Designing a minibinder against a transcriptional regulator from Gammaproteobacteria

Target sequence: MNCNPINWEDVPYTPSKYDDVTVPNGVVSIIVDQDVSILAAWRIYRGLSQYEVAEKLNTAQSTVSQWEASDRPQKRTREKLAALYNCTPEQLIP

Starting minibinder: SKEEVVREFIEFLEKRRGKFSKREKKIADKYIESLREMMEEKGISSRELLSSLDLAVRIMLVSLEKRGFNDIDELRRLLEKVREEIRRQ

Structure prediction before any mutation:
């Protein structure tokens, strides 16, 4: 039996870490100014070429280009890129 | 609720579409379509939906601000509602 001086509402309200869900202003600016996808904007924001991303993920540059052109990149793709760009997969949703 | 905020954004875009540039119309139409699809998608998380919504609102806000679009205070208030919903997650 937990003796906790708490409210009667059962929901453990843990605020979302705001910065884990929303993208930096710099990424938004790149999207608007360069008219590129969210994936391309993150790559540019991190200072990487498509070639460098392809090498780091052991894939082809054309595959990176296809990912960046997709309206709905797969969750698995977003997970790989999130690790590389040091962000969360939610921050890569177009 | 997150559903109400998505609906408010779509209504904002649809109501003002006639005043948008060609590029802004294209962006707005893309977001309306994608957000409606996400609202119906089984398995989409609140975090995923709200991240997409936050991005969409901010892109529209930045785009409209750059050319001095009037009537963007409602969009700024909407962004605050999106952020509040995110904090509730």
């Amino acid at each position: 039996m937990n003796c906790n001086p708490i409210n009667w509402e059962d929901v453990p309200y843990t605020p979302s870490k705001y910065d884990d869900v929303t993208v930096p202003n710099g990424v938004v600016s790149i999207i608007v100014d360069q008219d590129v996808s969210i994936l391309a904007a993150w790559r540019i924001y991190r200072g990487l070429s498509q070639y460098e991303v392809a090498e780091k993920l052991n894939t082809a540059q054309s595959t990176v280009s296809q990912w960046e052109a997709s309206d709905r990149p797969q969750k698995r793709t977003r997970e790989k890129l999130a690790a590389l760009y040091n962000c969360t997969p939610e921050q890569l949703i177009p | 609720s997150k559903e109400e905020v998505v609906r408010e954004f779509i209504e904002f875009l649809e109501k003002r579409r006639g005043k948008f540039s060609k590029r802004e119309k294209k962006i707005a139409d893309k977001y309306i379509e994608s957000l409606r699809e996400m609202m119906e998608e089984k398995g989409i998380s609140s975090r995923e939906l709200l991240s997409s919504l936050d991005l969409a609102v901010r892109i529209m806000l930045v785009s409209l601000e750059k050319r001095g679009f009037n009537d963007i205070d409602e969009l700024r208030r909407l962004l605050e509602k999106v952020r509040e919903e995110i904090r509730r997650q």

Every structure and binding outcome here is a computed prediction, not a laboratory measurement.

1. Problem: The binder's Ser51, in helix 3, hydrogen-bonds to the backbone of the target's Val21 and Glu90, while its Arg88 has no steady contact. What does Ser51→Met + Arg88→Ala do? Solution: The result is a better predicted binder and becomes the working design. Met51 gives up the hydrogen bonds but packs against target Val21, Glu90 and Gln91. Its longer, nonpolar side chain may fill this site better, though Ala88 could contribute.

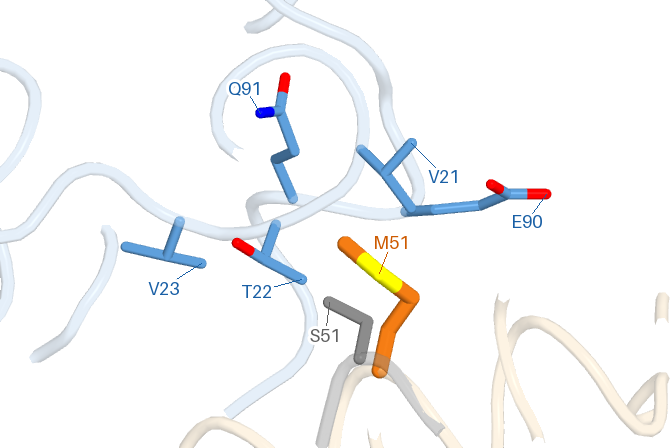
Ser51→Met near target Val21, Glu90 and Gln91, with the old side chain gray, the new one orange and target residues blue. Only one of the repeated predictions is pictured each time, with dashes for its possible hydrogen bonds; a bond that most other predictions lack is treated as absent in the text.

2. Problem: The binder's Arg23 (helix 2) and Glu41 (a loop) form salt bridges with target Asp35 and Arg72 respectively, and its Ile59 (helix 3) rests on target Ile31. How does Arg23→Asn + Glu41→Met + Ile59→Glu fare? Solution: It is predicted to bind far worse. No reliable complex emerges, so the new contacts are unknown. Placing a charge against a hydrophobic patch is a plausible cost, as is giving up the salt bridges.

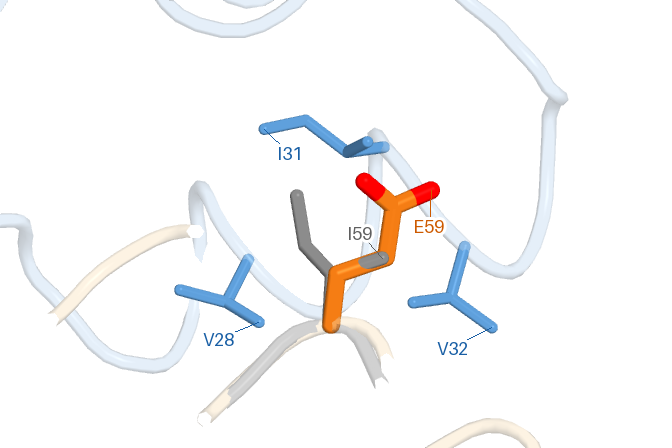
Ile59→Glu, laid onto the working design's pose, near target Val28, Ile31 and Val32.

3. Problem: On binder helix 3, Ser52 hydrogen-bonds to the backbone of target Pro94, while Arg58 hydrogen-bonds to target Asn25 and the Val23 backbone and lies against Val28. What follows from Ser52→Asp + Arg58→Leu? Solution: The pair is predicted to weaken binding greatly. Asp52 only grazes target Ile93, and Leu58 retains just the Val28 contact. The lost hydrogen bonds probably matter, though the two substitutions cannot be separated.

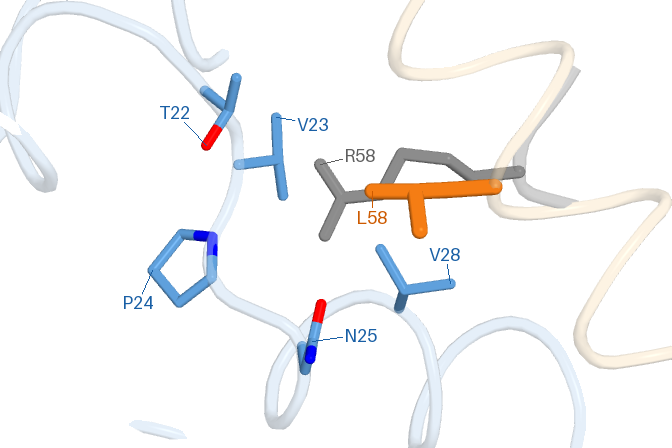
Arg58→Leu beside target Val23, Asn25 and Val28.

4. Problem: The binder's Met51 lies against target Val21, Glu90 and Gln91, and its Ile59 against Ile31. What about Met51→Arg + Ile59→Thr? Solution: This is expected to be a much weaker binder. Arg51 still packs and even hydrogen-bonds to the backbone of target Ile93, but Thr59 merely brushes Val28 and Val32. A smaller, more polar residue likely covers that hydrophobic patch poorly, and the charge at 51 may also cost something.

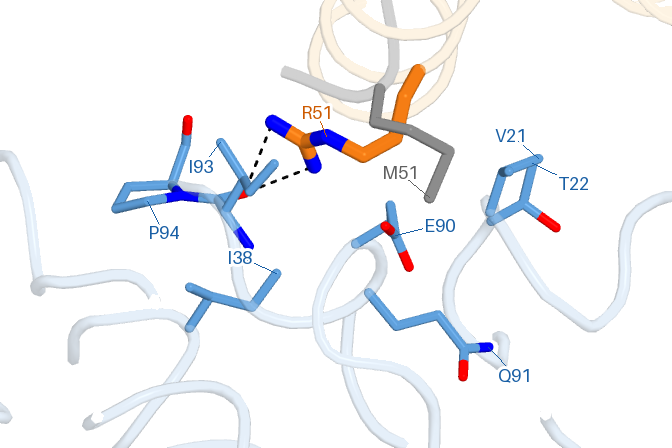
Met51→Arg among target Val21, Glu90 and Ile93.

5. Problem: Binder Ser52 bonds to the backbone of target Pro94, and binder Asp54, on the same helix, touches target Thr22. What happens with Ser52→Phe + Asp54→Ser? Solution: The design is a far poorer predicted binder. Phe52 leans on Pro94 but cannot supply serine's hydrogen bond, and Ser54 has no lasting contact. Either loss could be responsible.

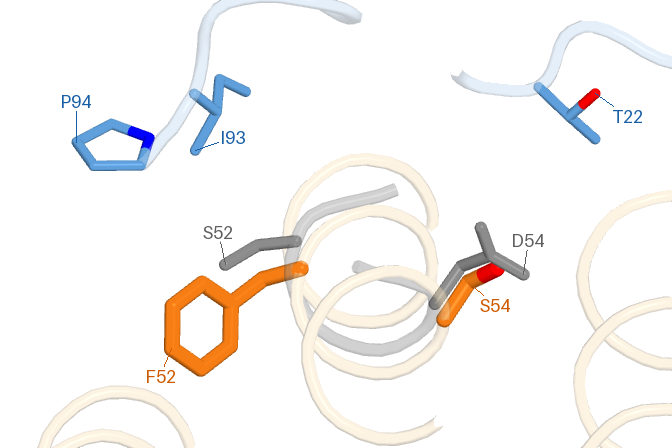
Ser52→Phe + Asp54→Ser with target Thr22, Ile93 and Pro94.

6. Problem: The binder's Leu55, in helix 3, sits against target Ile38 and Pro94, while its Glu37, in helix 2, has no steady partner. How does Glu37→Asp + Leu55→Phe compare? Solution: It is predicted to bind much worse. Phe55 adds contacts with target Val23 and Ile31, and Asp37 stays off the target, so the contacts do not explain the result. The ring may be too bulky, or aspartate may destabilize helix 2.

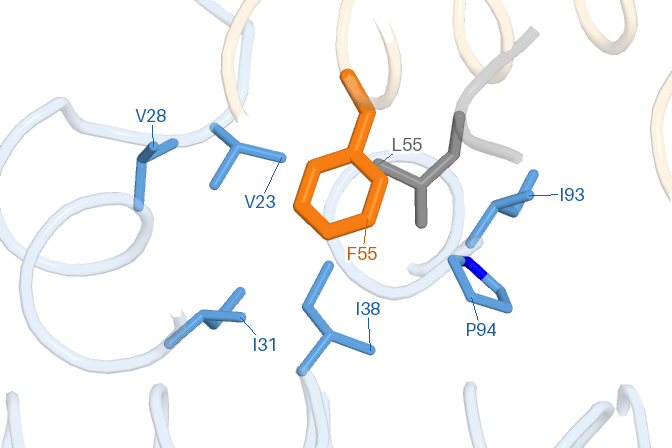
Leu55→Phe among target Val23, Ile31, Ile38 and Pro94.

7. Problem: Binder Arg47, in helix 3, only skims target Val21 and Glu90, and binder Leu55 meets Ile38 and Pro94. What does Arg47→Phe + Leu55→Val bring? Solution: Predicted binding is about the same, and the working design stands. Phe47 settles onto target Val21 and Glu90, while Val55 keeps Ile38 and trades Pro94 for Val23. Both substitutions may be tolerated, or a gain may offset a loss.

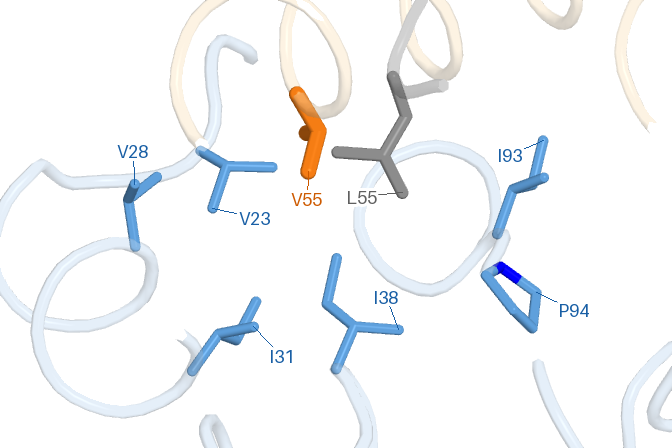
Leu55→Val near target Val23, Ile38 and Pro94.

8. Problem: Binder Arg23 pairs with target Asp35, and binder Ile59 covers target Ile31. What is the effect of Arg23→Met + Ile59→Tyr? Solution: A much weaker binder is expected. Met23 makes no steady contact, while Tyr59 touches target Ile31 and Val32. Losing the arginine may be the cause, or tyrosine's large, polar-tipped ring may suit this patch less well than isoleucine.

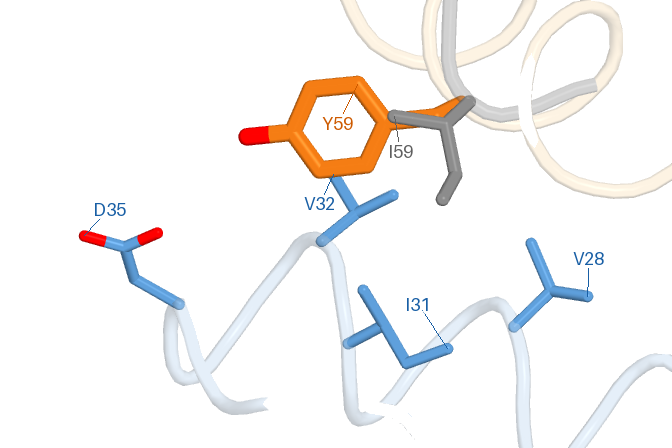
Ile59→Tyr beside target Ile31, Val32 and Asp35.

9. Problem: With binder Arg23 bridging to target Asp35 and binder Ser52 bonded to the Pro94 backbone, how does Arg23→His + Ser52→Tyr do? Solution: It is predicted to weaken binding sharply. His23 hardly reaches Asp35, and Tyr52 lies on target Ile93 and Pro94 without the hydrogen bond. Binder Glu41 also loses target Arg72, and binder Leu55 loses Pro94, suggesting that the ring displaces its surroundings.

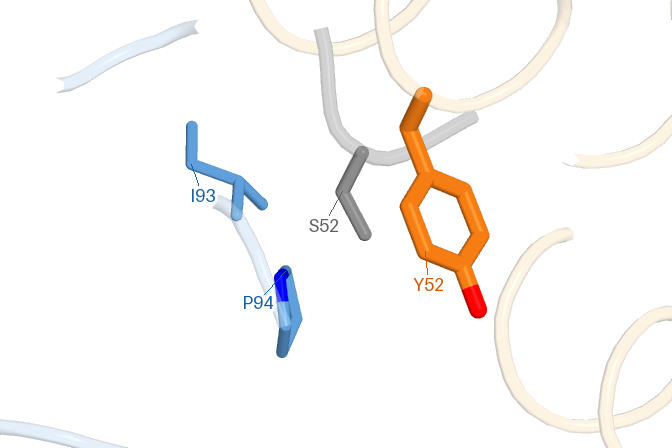
Ser52→Tyr next to target Ile93 and Pro94.

10. Problem: The binder's Glu41 and Lys66 (helix 3) form salt bridges with target Arg72 and Asp33 respectively, and its Asp54 touches Thr22. What comes of Glu41→Lys + Asp54→Glu + Lys66→Arg? Solution: Predicted binding is essentially unchanged, and the substitutions are not kept. Arg66 preserves the bridge to Asp33, and Glu54 grazes Thr22. Lys41 now sits against the like-charged Arg72, which suggests that the Glu41 bridge is dispensable.

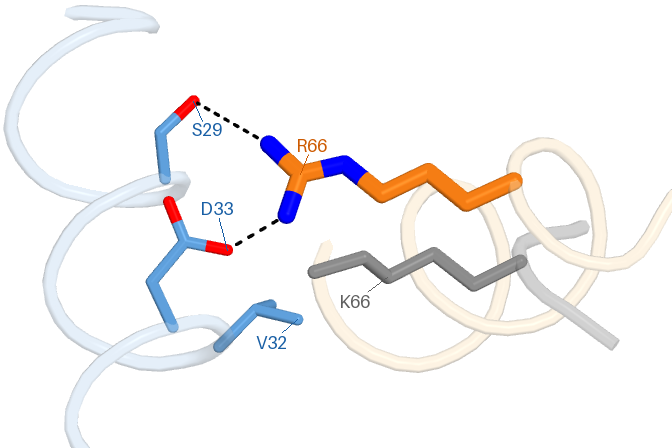
Lys66→Arg near target Ser29, Val32 and Asp33.

11. Problem: Binder Arg47 skims target Val21 and Glu90, binder Arg58 engages Val23, Asn25 and Val28, and binder Arg87, in helix 4, rests on Tyr18. How does Arg47→Trp + Arg58→Pro + Arg87→His fare? Solution: It is a far poorer predicted binder, with no trustworthy pose from which to read contacts. Proline is the likeliest cause, since it disrupts helices and cannot make arginine's hydrogen bonds, but it is not tested alone.

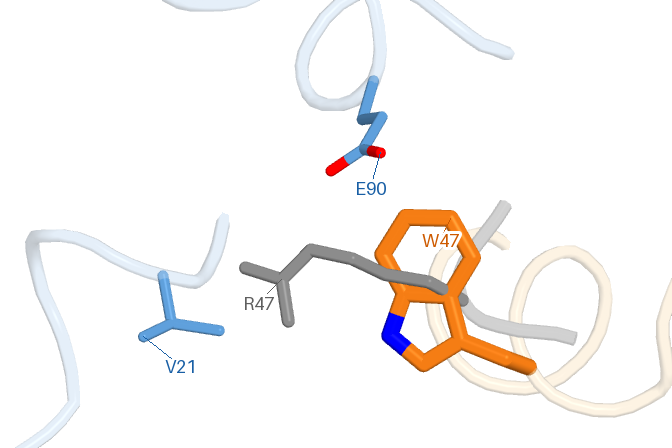
Arg47→Trp, laid onto the working design's pose, near target Val21 and Glu90.

12. Problem: Binder Asp54 touches target Thr22, and binder Arg87 touches Tyr18. What does Asp54→Glu + Arg87→Lys do? Solution: The design is predicted to bind about as well as the working design, which stays. Each new residue keeps the charge and the partner of the old one, which probably explains why so little changes.

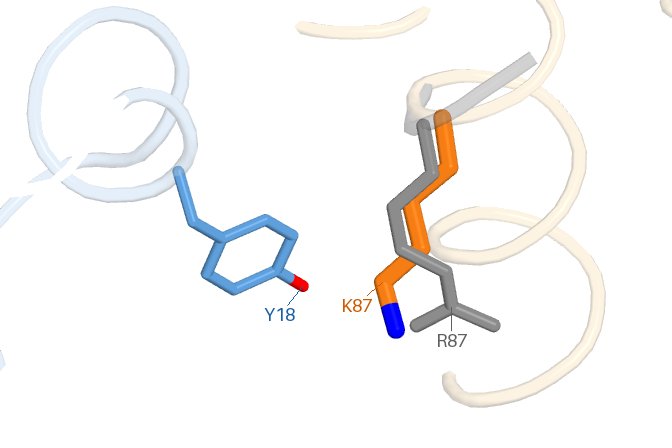
Arg87→Lys beside target Tyr18.

13. Problem: The binder's Ser34, in helix 2, has no steady contact, and its Ser63, in helix 3, just brushes target Val32. What follows from Ser34→Ile + Ser63→Met? Solution: The pair is predicted to strengthen binding, and this becomes the working design. Ile34 packs against target Arg72 and Met63 against Val32, while binder Glu37 gains a salt bridge to Arg72. Larger nonpolar side chains likely bury surface that the serines leave open, though their separate shares are unknown.

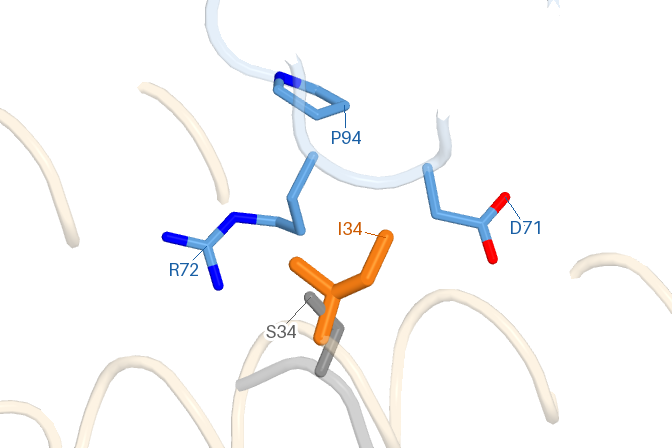
Ser34→Ile near target Asp71, Arg72 and Pro94.

14. Problem: Binder Ile34 lies against target Arg72, and binder Glu48, in helix 3, lies against Ile93, close to the like-charged Glu90. What about Ile34→Val + Glu48→Val? Solution: This design is predicted to bind far worse. Val48 keeps the Ile93 contact and removes the like-charge pairing, but Val34 falls short of the target, and binder Met51 loses target Gln91. Lost packing may be the reason, along with valine's weak preference for helices.

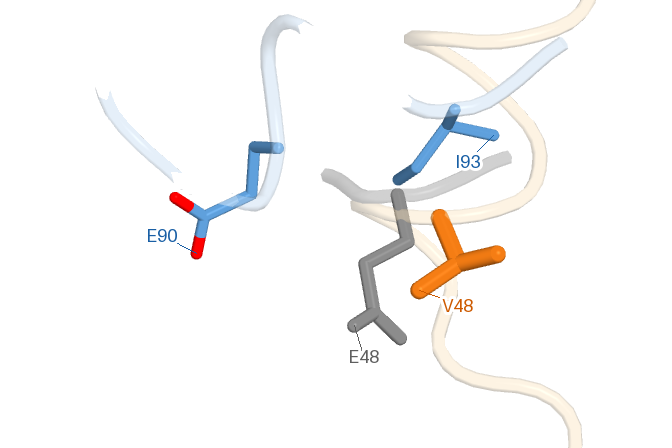
Glu48→Val beside target Glu90 and Ile93.

15. Problem: Binder Leu55 now contacts target Val23, Ile38 and Pro94, while binder Arg87 hardly touches Tyr18. How does Leu55→Ile + Arg87→Val compare? Solution: Predicted binding holds about level, so the working design is retained. Ile55 adds target Ile31, and Val87 packs against Lys17 and Tyr18. Position 55 seems to accept several branched aliphatic residues, with no clear reward for extra contacts.

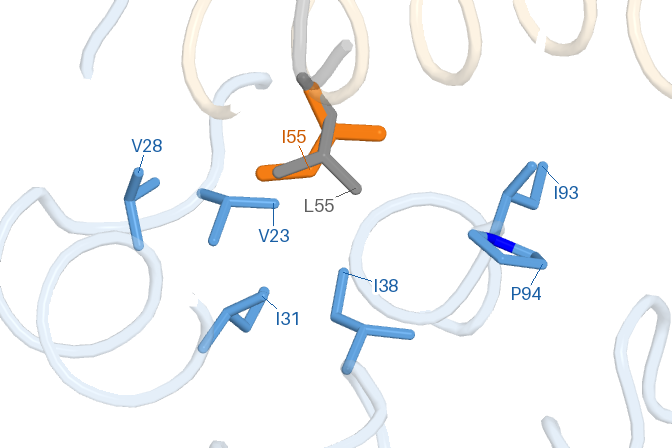
Leu55→Ile among target Val23, Ile31, Ile38 and Pro94.

16. Problem: The binder's Tyr31, in helix 2, rests on target Pro94, and its Asp54 and Val62, in helix 3, touch Thr22 and Val32 respectively. What does Tyr31→Arg + Asp54→Lys + Val62→Leu do? Solution: It is expected to be a stronger binder and becomes the working design. Arg31 hydrogen-bonds to the Pro94 backbone, Lys54 forms a salt bridge with target Asp20 and a hydrogen bond with Thr22, and Leu62 spreads over Val28, Ser29 and Val32. Binder Lys30 gains a bridge to target Asp71, while binder Arg23 loses Asp35 and binder Ile34 loses Arg72. Better charge matching and fuller packing may both help, but no substitution is isolated.

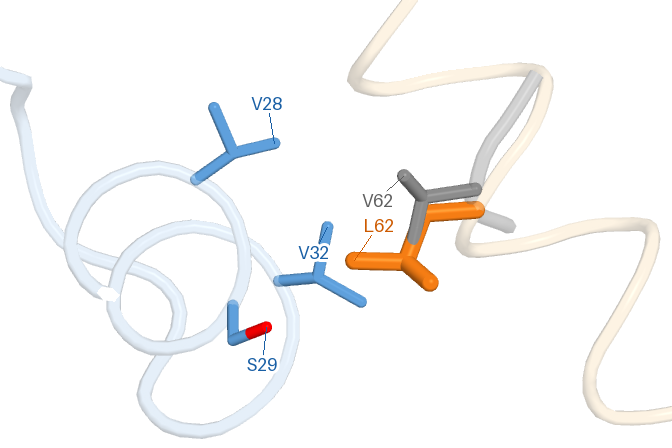
Val62→Leu against target Val28, Ser29 and Val32.

The best design overall carries the substitutions of designs 1, 13 and 16, and is predicted to bind far better than the starting minibinder, with a confidently modelled interface.

Final sequence: SKEEVVREFIEFLEKRRGKFSKREKKIADKRIEILREMMEEKGISSRELLMSLKLAVRIMLLMLEKRGFNDIDELRRLLEKVREEIRAQ

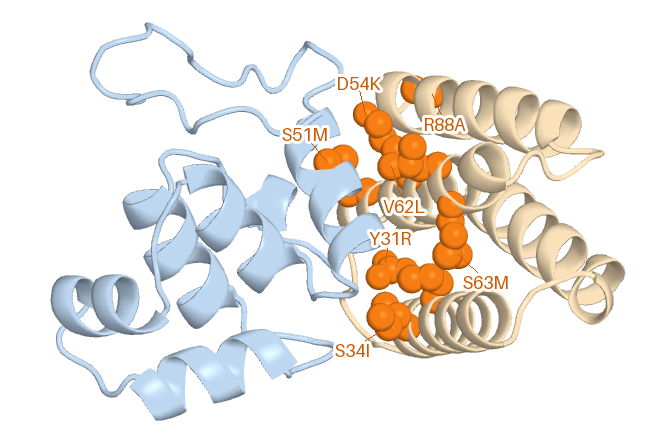
The final complex, with the target pale blue, the binder pale orange and side chains that differ from the start as orange spheres.

What does this target want from a binder? The predictions favor a helix 3 with aliphatic side chains along the target's hydrophobic surface: Leu55 (or isoleucine or valine) on target Ile38, Ile59 on Ile31 and Val32, and Leu62 and Met63 around Val32. Binder Met51 adds packing on target Ile93, and Ile34 ends up against Asp71.

Around this core, the predictions favor specific polar partners: binder Ser52 and Arg31 for the backbone of target Pro94, Arg58 for Thr22, Val23 and Asn25, and Arg23 for the Val32 backbone. Positive residues at binder positions 30, 54 and 66 match target Asp71, Asp20 and Asp33, and binder Glu48 pairs with target Arg78. Positions 41 and 87 appear more forgiving.

The predictions disfavor aromatic rings at binder positions 52, 55 and 59, charged or polar residues at 59, aspartate at 52, and the replacement of Arg23 or Arg58. The combinations that put arginine at 51 or valine at 34 and 48 also fare poorly. Because every design changes several residues together, these preferences are inferences rather than isolated effects.